Designing a Minibinder for a Wanjuvirus Putative Nucleotidyl Transferase

How can a small helical protein grip a surface that mixes oily side chains with charged groups? Burying nonpolar atoms pays, but polar groups stripped of water need new partners. That is the problem at this site on a putative nucleotidyl transferase from Wanjuvirus, shown here as what may be a single domain.

Target sequence: MNKTVAKVLALCEVVIGKQGWVVGGAARDIDFGREPSDWDIVIPMGSEDSAHGFQTAEKIFNVLSQELGGKWEVSEAYPEANSSFDQRYLAIVQFEGEDGTSVDILLARAMTCKAVIESFDANINQCALIVPEGIAPCVVWLTPDHVRPTKLEFLRNDLTPERALHVLKIAEEIGIESPSA

Starting binder: RSFLEKFRELLEKLDDDDDENDEELEKILKQILKIFENLIKFFGDDDDESDILKEMKEQLERAIEKVERRRQ

Predicted starting complex, target first:
Amino acid sequence: MNKTVAKVLALCEVVIGKQGWVVGGAARDIDFGREPSDWDIVIPMGSEDSAHGFQTAEKIFNVLSQELGGKWEVSEAYPEANSSFDQRYLAIVQFEGEDGTSVDILLARAMTCKAVIESFDANINQCALIVPEGIAPCVVWLTPDHVRPTKLEFLRNDLTPERALHVLKIAEEIGIESPSA
Amino acid sequence: RSFLEKFRELLEKLDDDDDENDEELEKILKQILKIFENLIKFFGDDDDESDILKEMKEQLERAIEKVERRRQ
């Protein structure tokens, strides 16, 4: 796992007192032996309290800025009147490290990481890293029997054509069968 | 093939009374325990998978205690 991402994960846990999880594309890429380009960290807050979520996002942003340096971009973590903000999340913190590592930190309303990744758009994204102390990370899949998929299935019907084509391209690159026409 | 089958096979090997590997066995069992604890958090307390993992965790804790006693 990327060293900057490991530091971000650890710092978030210290600030919040809750475990975060690397999910989706980065976890999938690691399982297939690929280098991840973007990292998503999910923190299940188990809460509908948007004000607390926003305050927590501010604390994380301040700690990451102080401890890690780098380029810091804040977006969507402070939506004032954005009705299109993804309702699965209380807040989102976007971070770019000095090494160019891009991390989104997603403070989710759900109580568990499983619940968050159940909502993902394709089966090839329904995975997370398990990072036990002193042990190499391993990947958990929500697919049947908890194994990596062999055939791509879209799980949502609201994907933009651009997003759908991106997912199809990734499936082809990692040797996963495209869905039936 | 499944992780559960591998876990069960590991527990059966504990009855092998081979003390020369007990230090490495204890290390491996403790690593598996940490993995179970993380998976239970990932799924959450109310999930059927967590119920299975909690039962396996109890068996694993007893196995670790048995190995620790054999090493004394």

All structures and outcomes here come from computation, with no affinity measured. Each variant is compared with the parent, the best design so far. Substitutions are always in the binder, and the partners they touch belong to the target.

What does F42H+E49Y do? F42, on the binder's second helix, nestles among target residues including W21, C113, I130 and V140, and shares a backbone hydrogen bond with K114. E49, on the third helix, hydrogen-bonds to H146.

Result: The pair is predicted to weaken binding greatly, and no reliable complex emerges. Histidine may be too polar for this pocket, but the tyrosine could also be responsible.

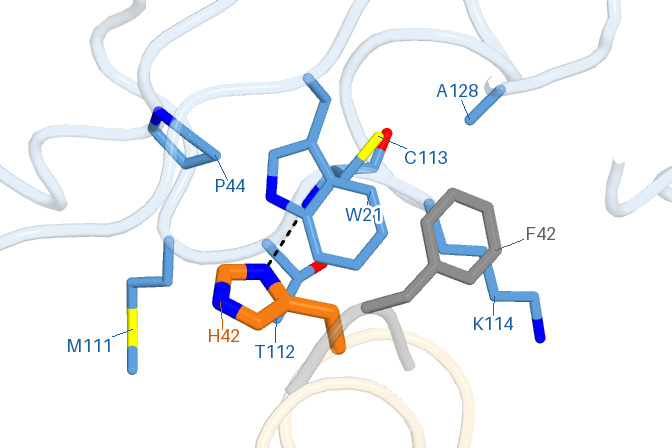
F42H near target W21, C113 and K114, with the old side chain gray, the new one orange and target residues blue. Each close-up shows one of several predicted models, with close polar atoms joined by dashes; a bond that most other predictions lack is treated as absent in the text.

How about N38T+F42L+G44A? N38 hydrogen-bonds to target Q19 and touches I130 and P132, F42 fills the pocket, and the loop residue G44 grazes T112.

Result: Predicted binding is far weaker, with no trustworthy placement. Leucine is nonpolar, so oiliness at 42 does not by itself secure the interface.

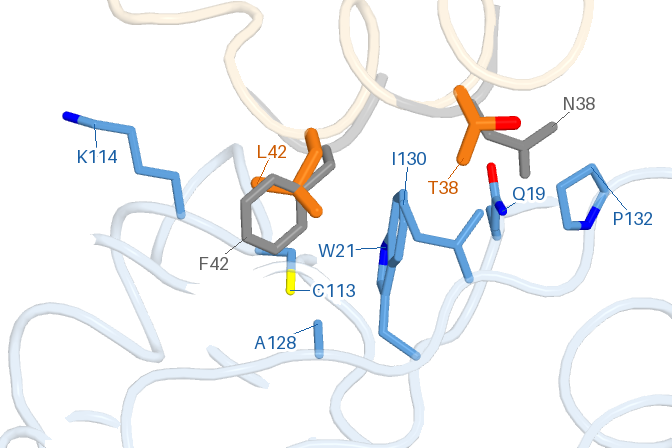
F42L and N38T near target Q19, W21, C113 and I130.

What happens with K34A+F42Q+E49Y? K34, on the second helix, leans on target I135, while F42 holds the pocket and E49 meets H146.

Result: This too is predicted to weaken binding sharply, leaving the binder's position uncertain. Burying glutamine's amide could be costly, although its effect is not isolated.

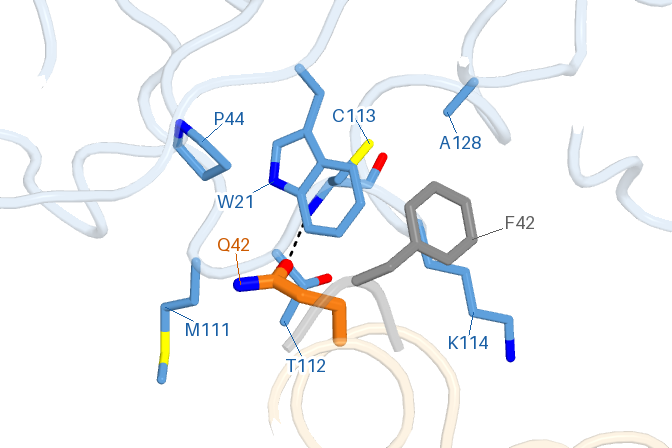
F42Q near target W21, C113 and K114.

And K34L+N38F+F42E? These residues line one face of the second helix, touching target I135, I130 and the pocket respectively.

Result: A large loss of binding is predicted, again without a dependable structure. A carboxylate in nonpolar surroundings is a plausible cause, as is extra bulk at 38.

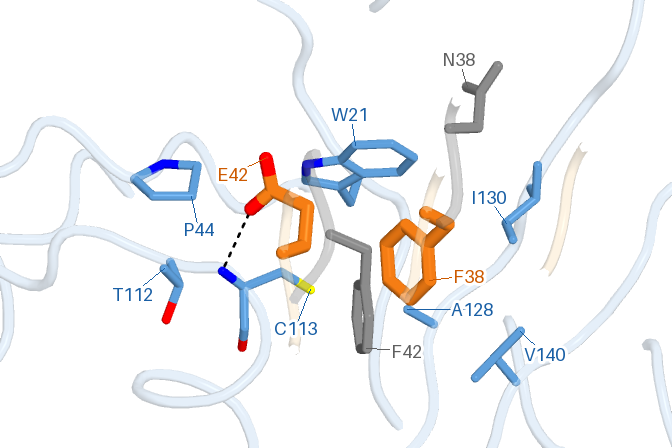
F42E and N38F near target W21, I130 and V140.

What of F42Y+G44H, which adds a hydroxyl to the pocket's ring and a side chain to the glycine near target T112?

Result: Predicted binding is about unchanged. Y42 keeps most of phenylalanine's contacts, though not L142, and H44 rests against T112. The pocket apparently accommodates either ring.

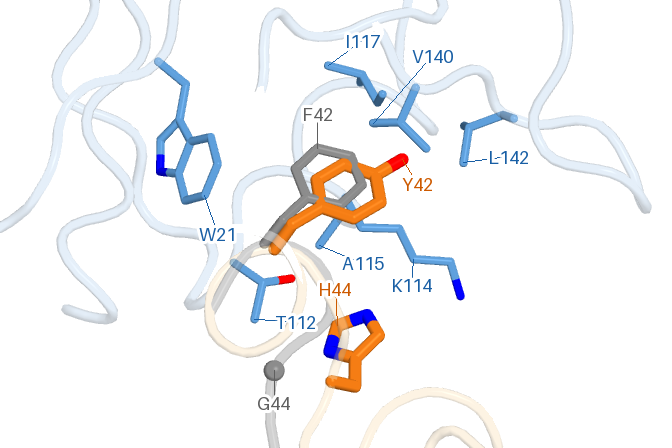
F42Y and G44H near target W21, T112, K114 and V140.

How does K34A+L39Q fare? K34 contacts target I135, and L39, also on the second helix, lies against I130 and V140.

Result: It is predicted to weaken binding. A34 only brushes P132 and I135, and Q39 keeps I130 but loses V140. Reduced nonpolar coverage is a likely explanation.

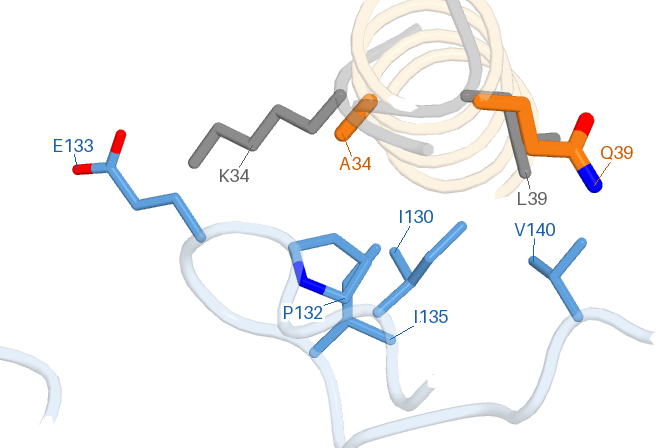
L39Q and K34A near target I130, I135 and V140.

What follows from R1M+F42V? The binder's R1 has no lasting contact, whereas F42 reaches across the pocket.

Result: The variant is predicted to strengthen binding and becomes the parent. V42 retains target W21, C113 and the backbone bond to K114, and binder F43 now reaches L142. M1 stays unengaged, and N38 loses its bond to Q19. With contacts shrinking overall, the gain is hard to explain or to assign to either substitution.

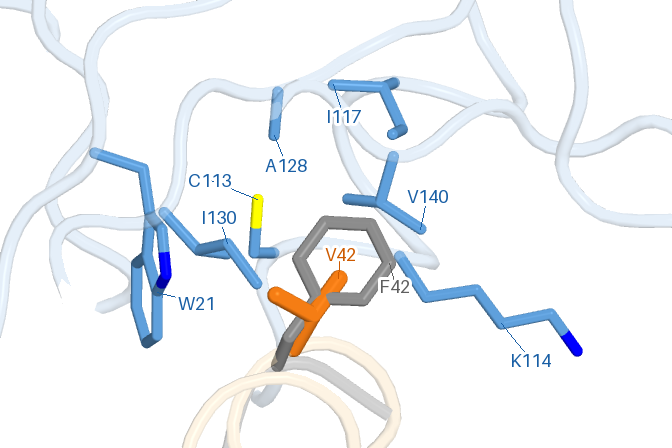
F42V near target W21, C113, K114 and I130.

What about K41S+E49D? K41, on the second helix, skims target Q19 and W21, and E49 hydrogen-bonds to H146.

Result: Weaker binding is predicted, even though S41 hydrogen-bonds to Q19 and D49 forms a salt bridge with K114. The new polar pairings may not repay what is lost, including the contact between 49 and H146.

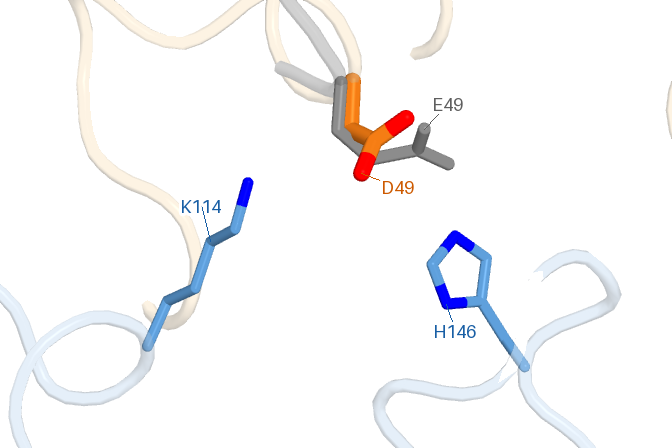
E49D near target K114 and H146.

What if the change is D47G+E49D? D47, in a binder loop, forms a salt bridge with target K114, while E49 engages H146.

Result: This pair is predicted to weaken binding. G47 makes no lasting contact, and D49 leaves H146 and scarcely reaches K114. Losing both polar links probably matters, and glycine may loosen the loop.

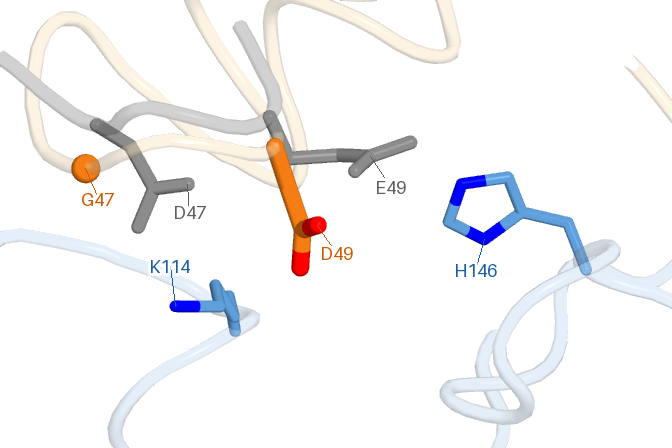
E49D and D47G near target K114 and H146.

Where does F3K+N38I lead? F3, on the binder's first helix, lightly touches target D145 and H146, and N38 sits against I130 and P132.

Result: Predicted binding weakens. Yet K3 hydrogen-bonds to the P144 backbone and I38 adds W21, so the contacts offer no clear reason.

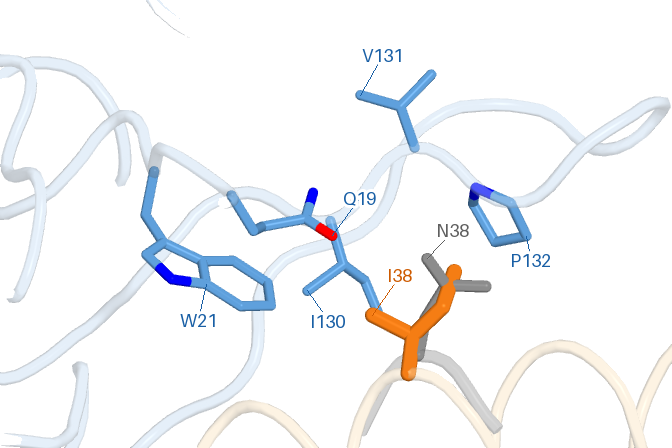
N38I near target W21, I130 and P132.

How does F43V+D47S compare? F43, at the end of the second helix, touches target K114, L142 and H146, and D47 pairs with K114.

Result: Binding is predicted to stay much the same. V43 keeps only K114, and S47 disengages. However, binder V42 gains L142 and E49 takes over the salt bridge, which may compensate.

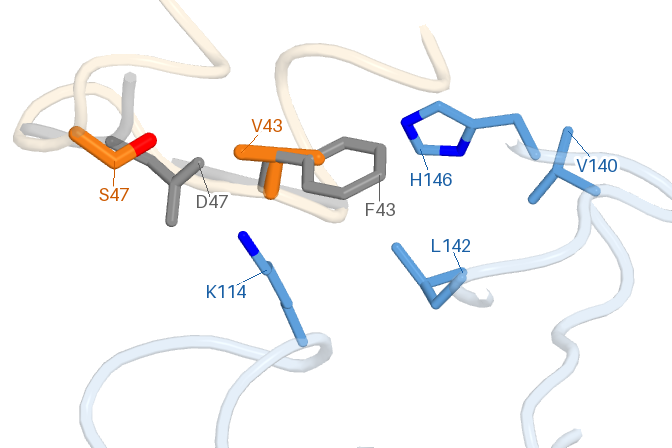
F43V and D47S near target K114, L142 and H146.

What does F3H+V42W bring? F3 skirts target D145 and H146, and V42 contacts W21 and C113.

Result: It is predicted to weaken binding severely, and the complex cannot be placed with confidence. Tryptophan may overfill the pocket, though H3 cannot be excluded.

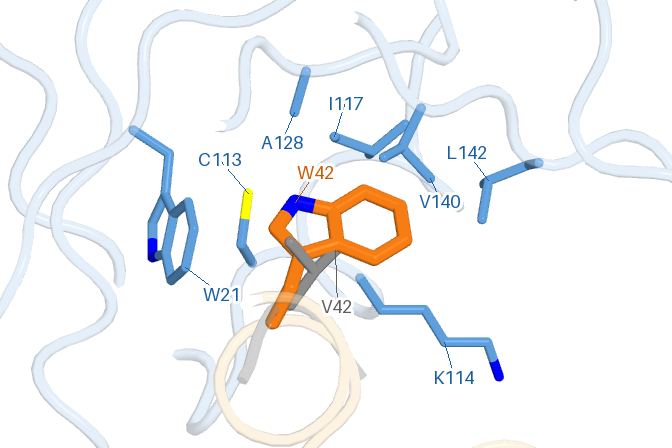
V42W near target W21, C113 and V140.

And K34S+F43L? K34 lies along target I135, and F43 spans K114, L142 and H146.

Result: This variant is predicted to strengthen binding greatly and becomes the parent. S34 touches P132 and E133 and hydrogen-bonds to the E133 backbone, while L43 makes only glancing contacts. The binder's N-terminus also docks: M1 and F3 form backbone hydrogen bonds with target V139, and the S2 backbone bonds to target D31. The smaller side chains may let the binder settle against this strand, but their contributions cannot be separated.

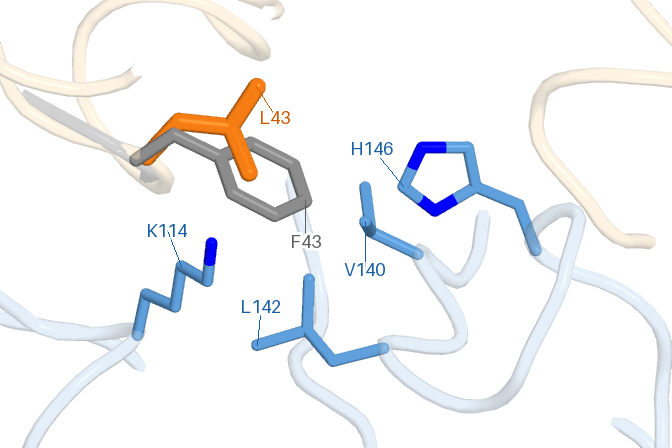
F43L near target K114, L142 and H146.

What comes of S2T+F3W+L39V? S2 bonds to target D31, F3 pairs with V139 and touches V140 and H146, and L39 contacts V140.

Result: Stronger binding is predicted, and these substitutions are carried forward. T2 and W3 preserve the backbone bonds, W3 and V39 both meet V140, and binder E5 gains a salt bridge with target R148. Together the changes may seat the N-terminus better.

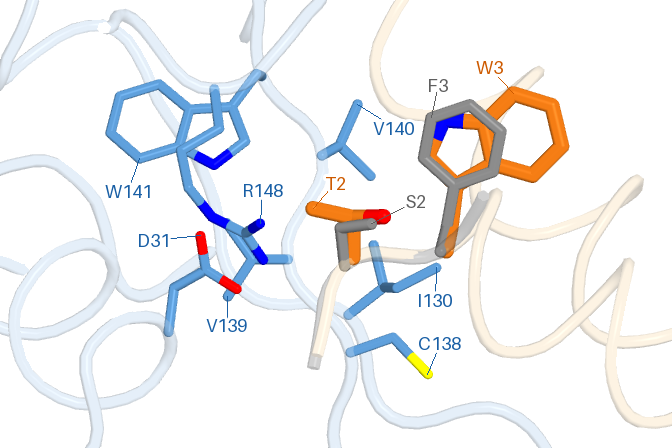
F3W and S2T near target D31, V139, V140 and R148.

What is the effect of E24Q+K54Q? These residues, on the second and third helices, have no persistent partner on the target.

Result: Predicted binding hardly moves. Neither glutamine engages the target, consistent with these charges mattering little to the interface.

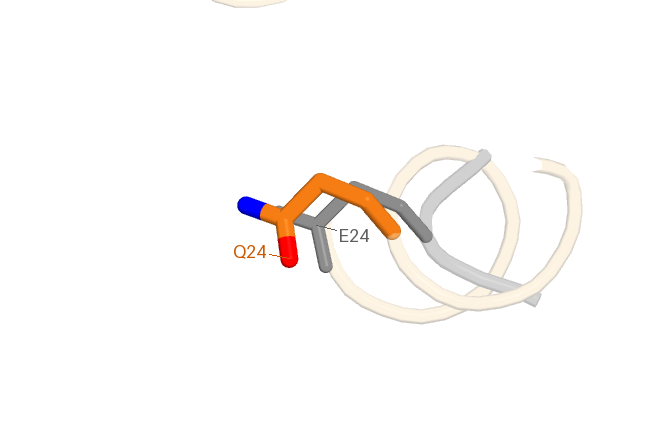
E24Q, with no target residue close enough to draw.

How about N38L+E49D? In this parent, N38 touches target I130, and E49 still hydrogen-bonds to H146.

Result: No appreciable change in binding is predicted. L38 adds W21 and P132, and D49 keeps the H146 bond. Extra nonpolar contact at 38 again comes without an evident benefit.

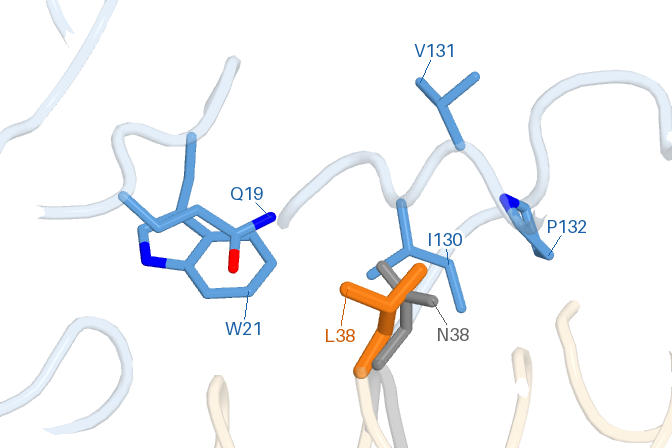
N38L near target W21, I130 and P132.

What happens with N21T+K30R+E49D? The binder's loop residue N21 and second-helix K30 make no steady contacts, while E49 meets target H146.

Result: Predicted binding holds level. T21 and R30 remain uninvolved, D49 retains H146, and binder W3 also hydrogen-bonds to it. The shorter acid seems adequate here.

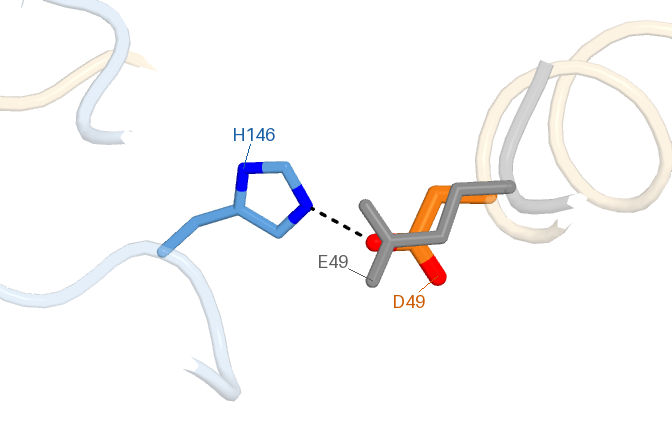
E49D beside target H146.

And K6M+E49D? K6, on the first helix, rests against target I135, and E49 bonds to H146.

Result: The pair is predicted to weaken binding drastically. D49 keeps its hydrogen bond, but M6 leaves I135, M1 loses its bonds to target D31 and V139, and T2 loses D31. Since this parent tolerates E49D in other variants, K6M is the likelier cause, perhaps by unseating the N-terminus.

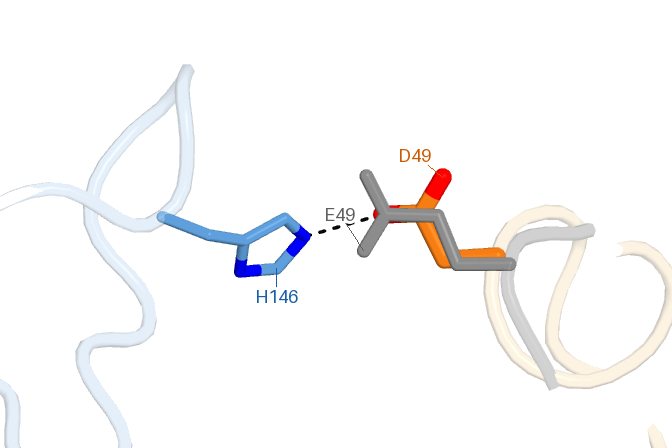
E49D and its target neighbor H146.

The best design therefore carries R1M+S2T+F3W+K34S+L39V+F42V+F43L and is predicted to bind far more strongly than the starting binder.

Final binder: MTWLEKFRELLEKLDDDDDENDEELEKILKQILSIFENVIKVLGDDDDESDILKEMKEQLERAIEKVERRRQ

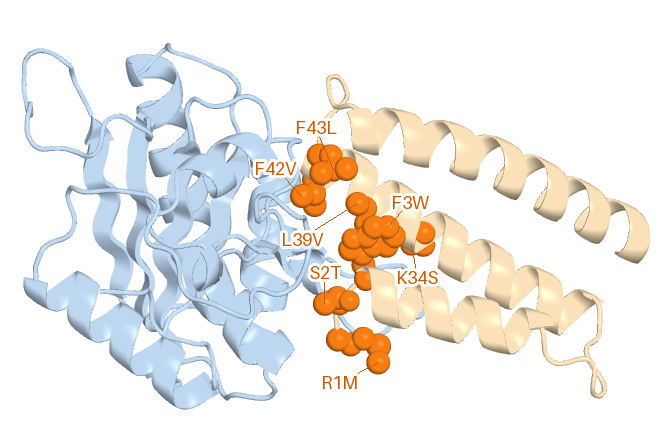
The final complex, with the target pale blue, the binder pale orange and side chains that differ from the start as orange spheres.

So what does this target want? The predictions favor a binder whose first residues offer backbone hydrogen bonds to target V139 and D31, supported by an aromatic residue at 3 against V140, glutamate at 5 near R148, and lysine at 6 against I135.

Along the second helix, they favor a small hydrogen-bonding residue at 34 beside target E133, nonpolar side chains at 35 and 39 over I135 and V140, and a compact valine at 42 against W21 and C113, its backbone bonded to K114. Leucine suffices at 43, and added bulk at 38 shows no advantage. Acids at 47 and 49 suit target K114 and H146.

The predictions argue against methionine at 6, glutamine at 39, and giving up the K114 and H146 links together. Histidine, glutamine, glutamate, leucine and tryptophan at 42 all appear in variants with much weaker predicted binding. Because substitutions always come in groups, these preferences remain inferences.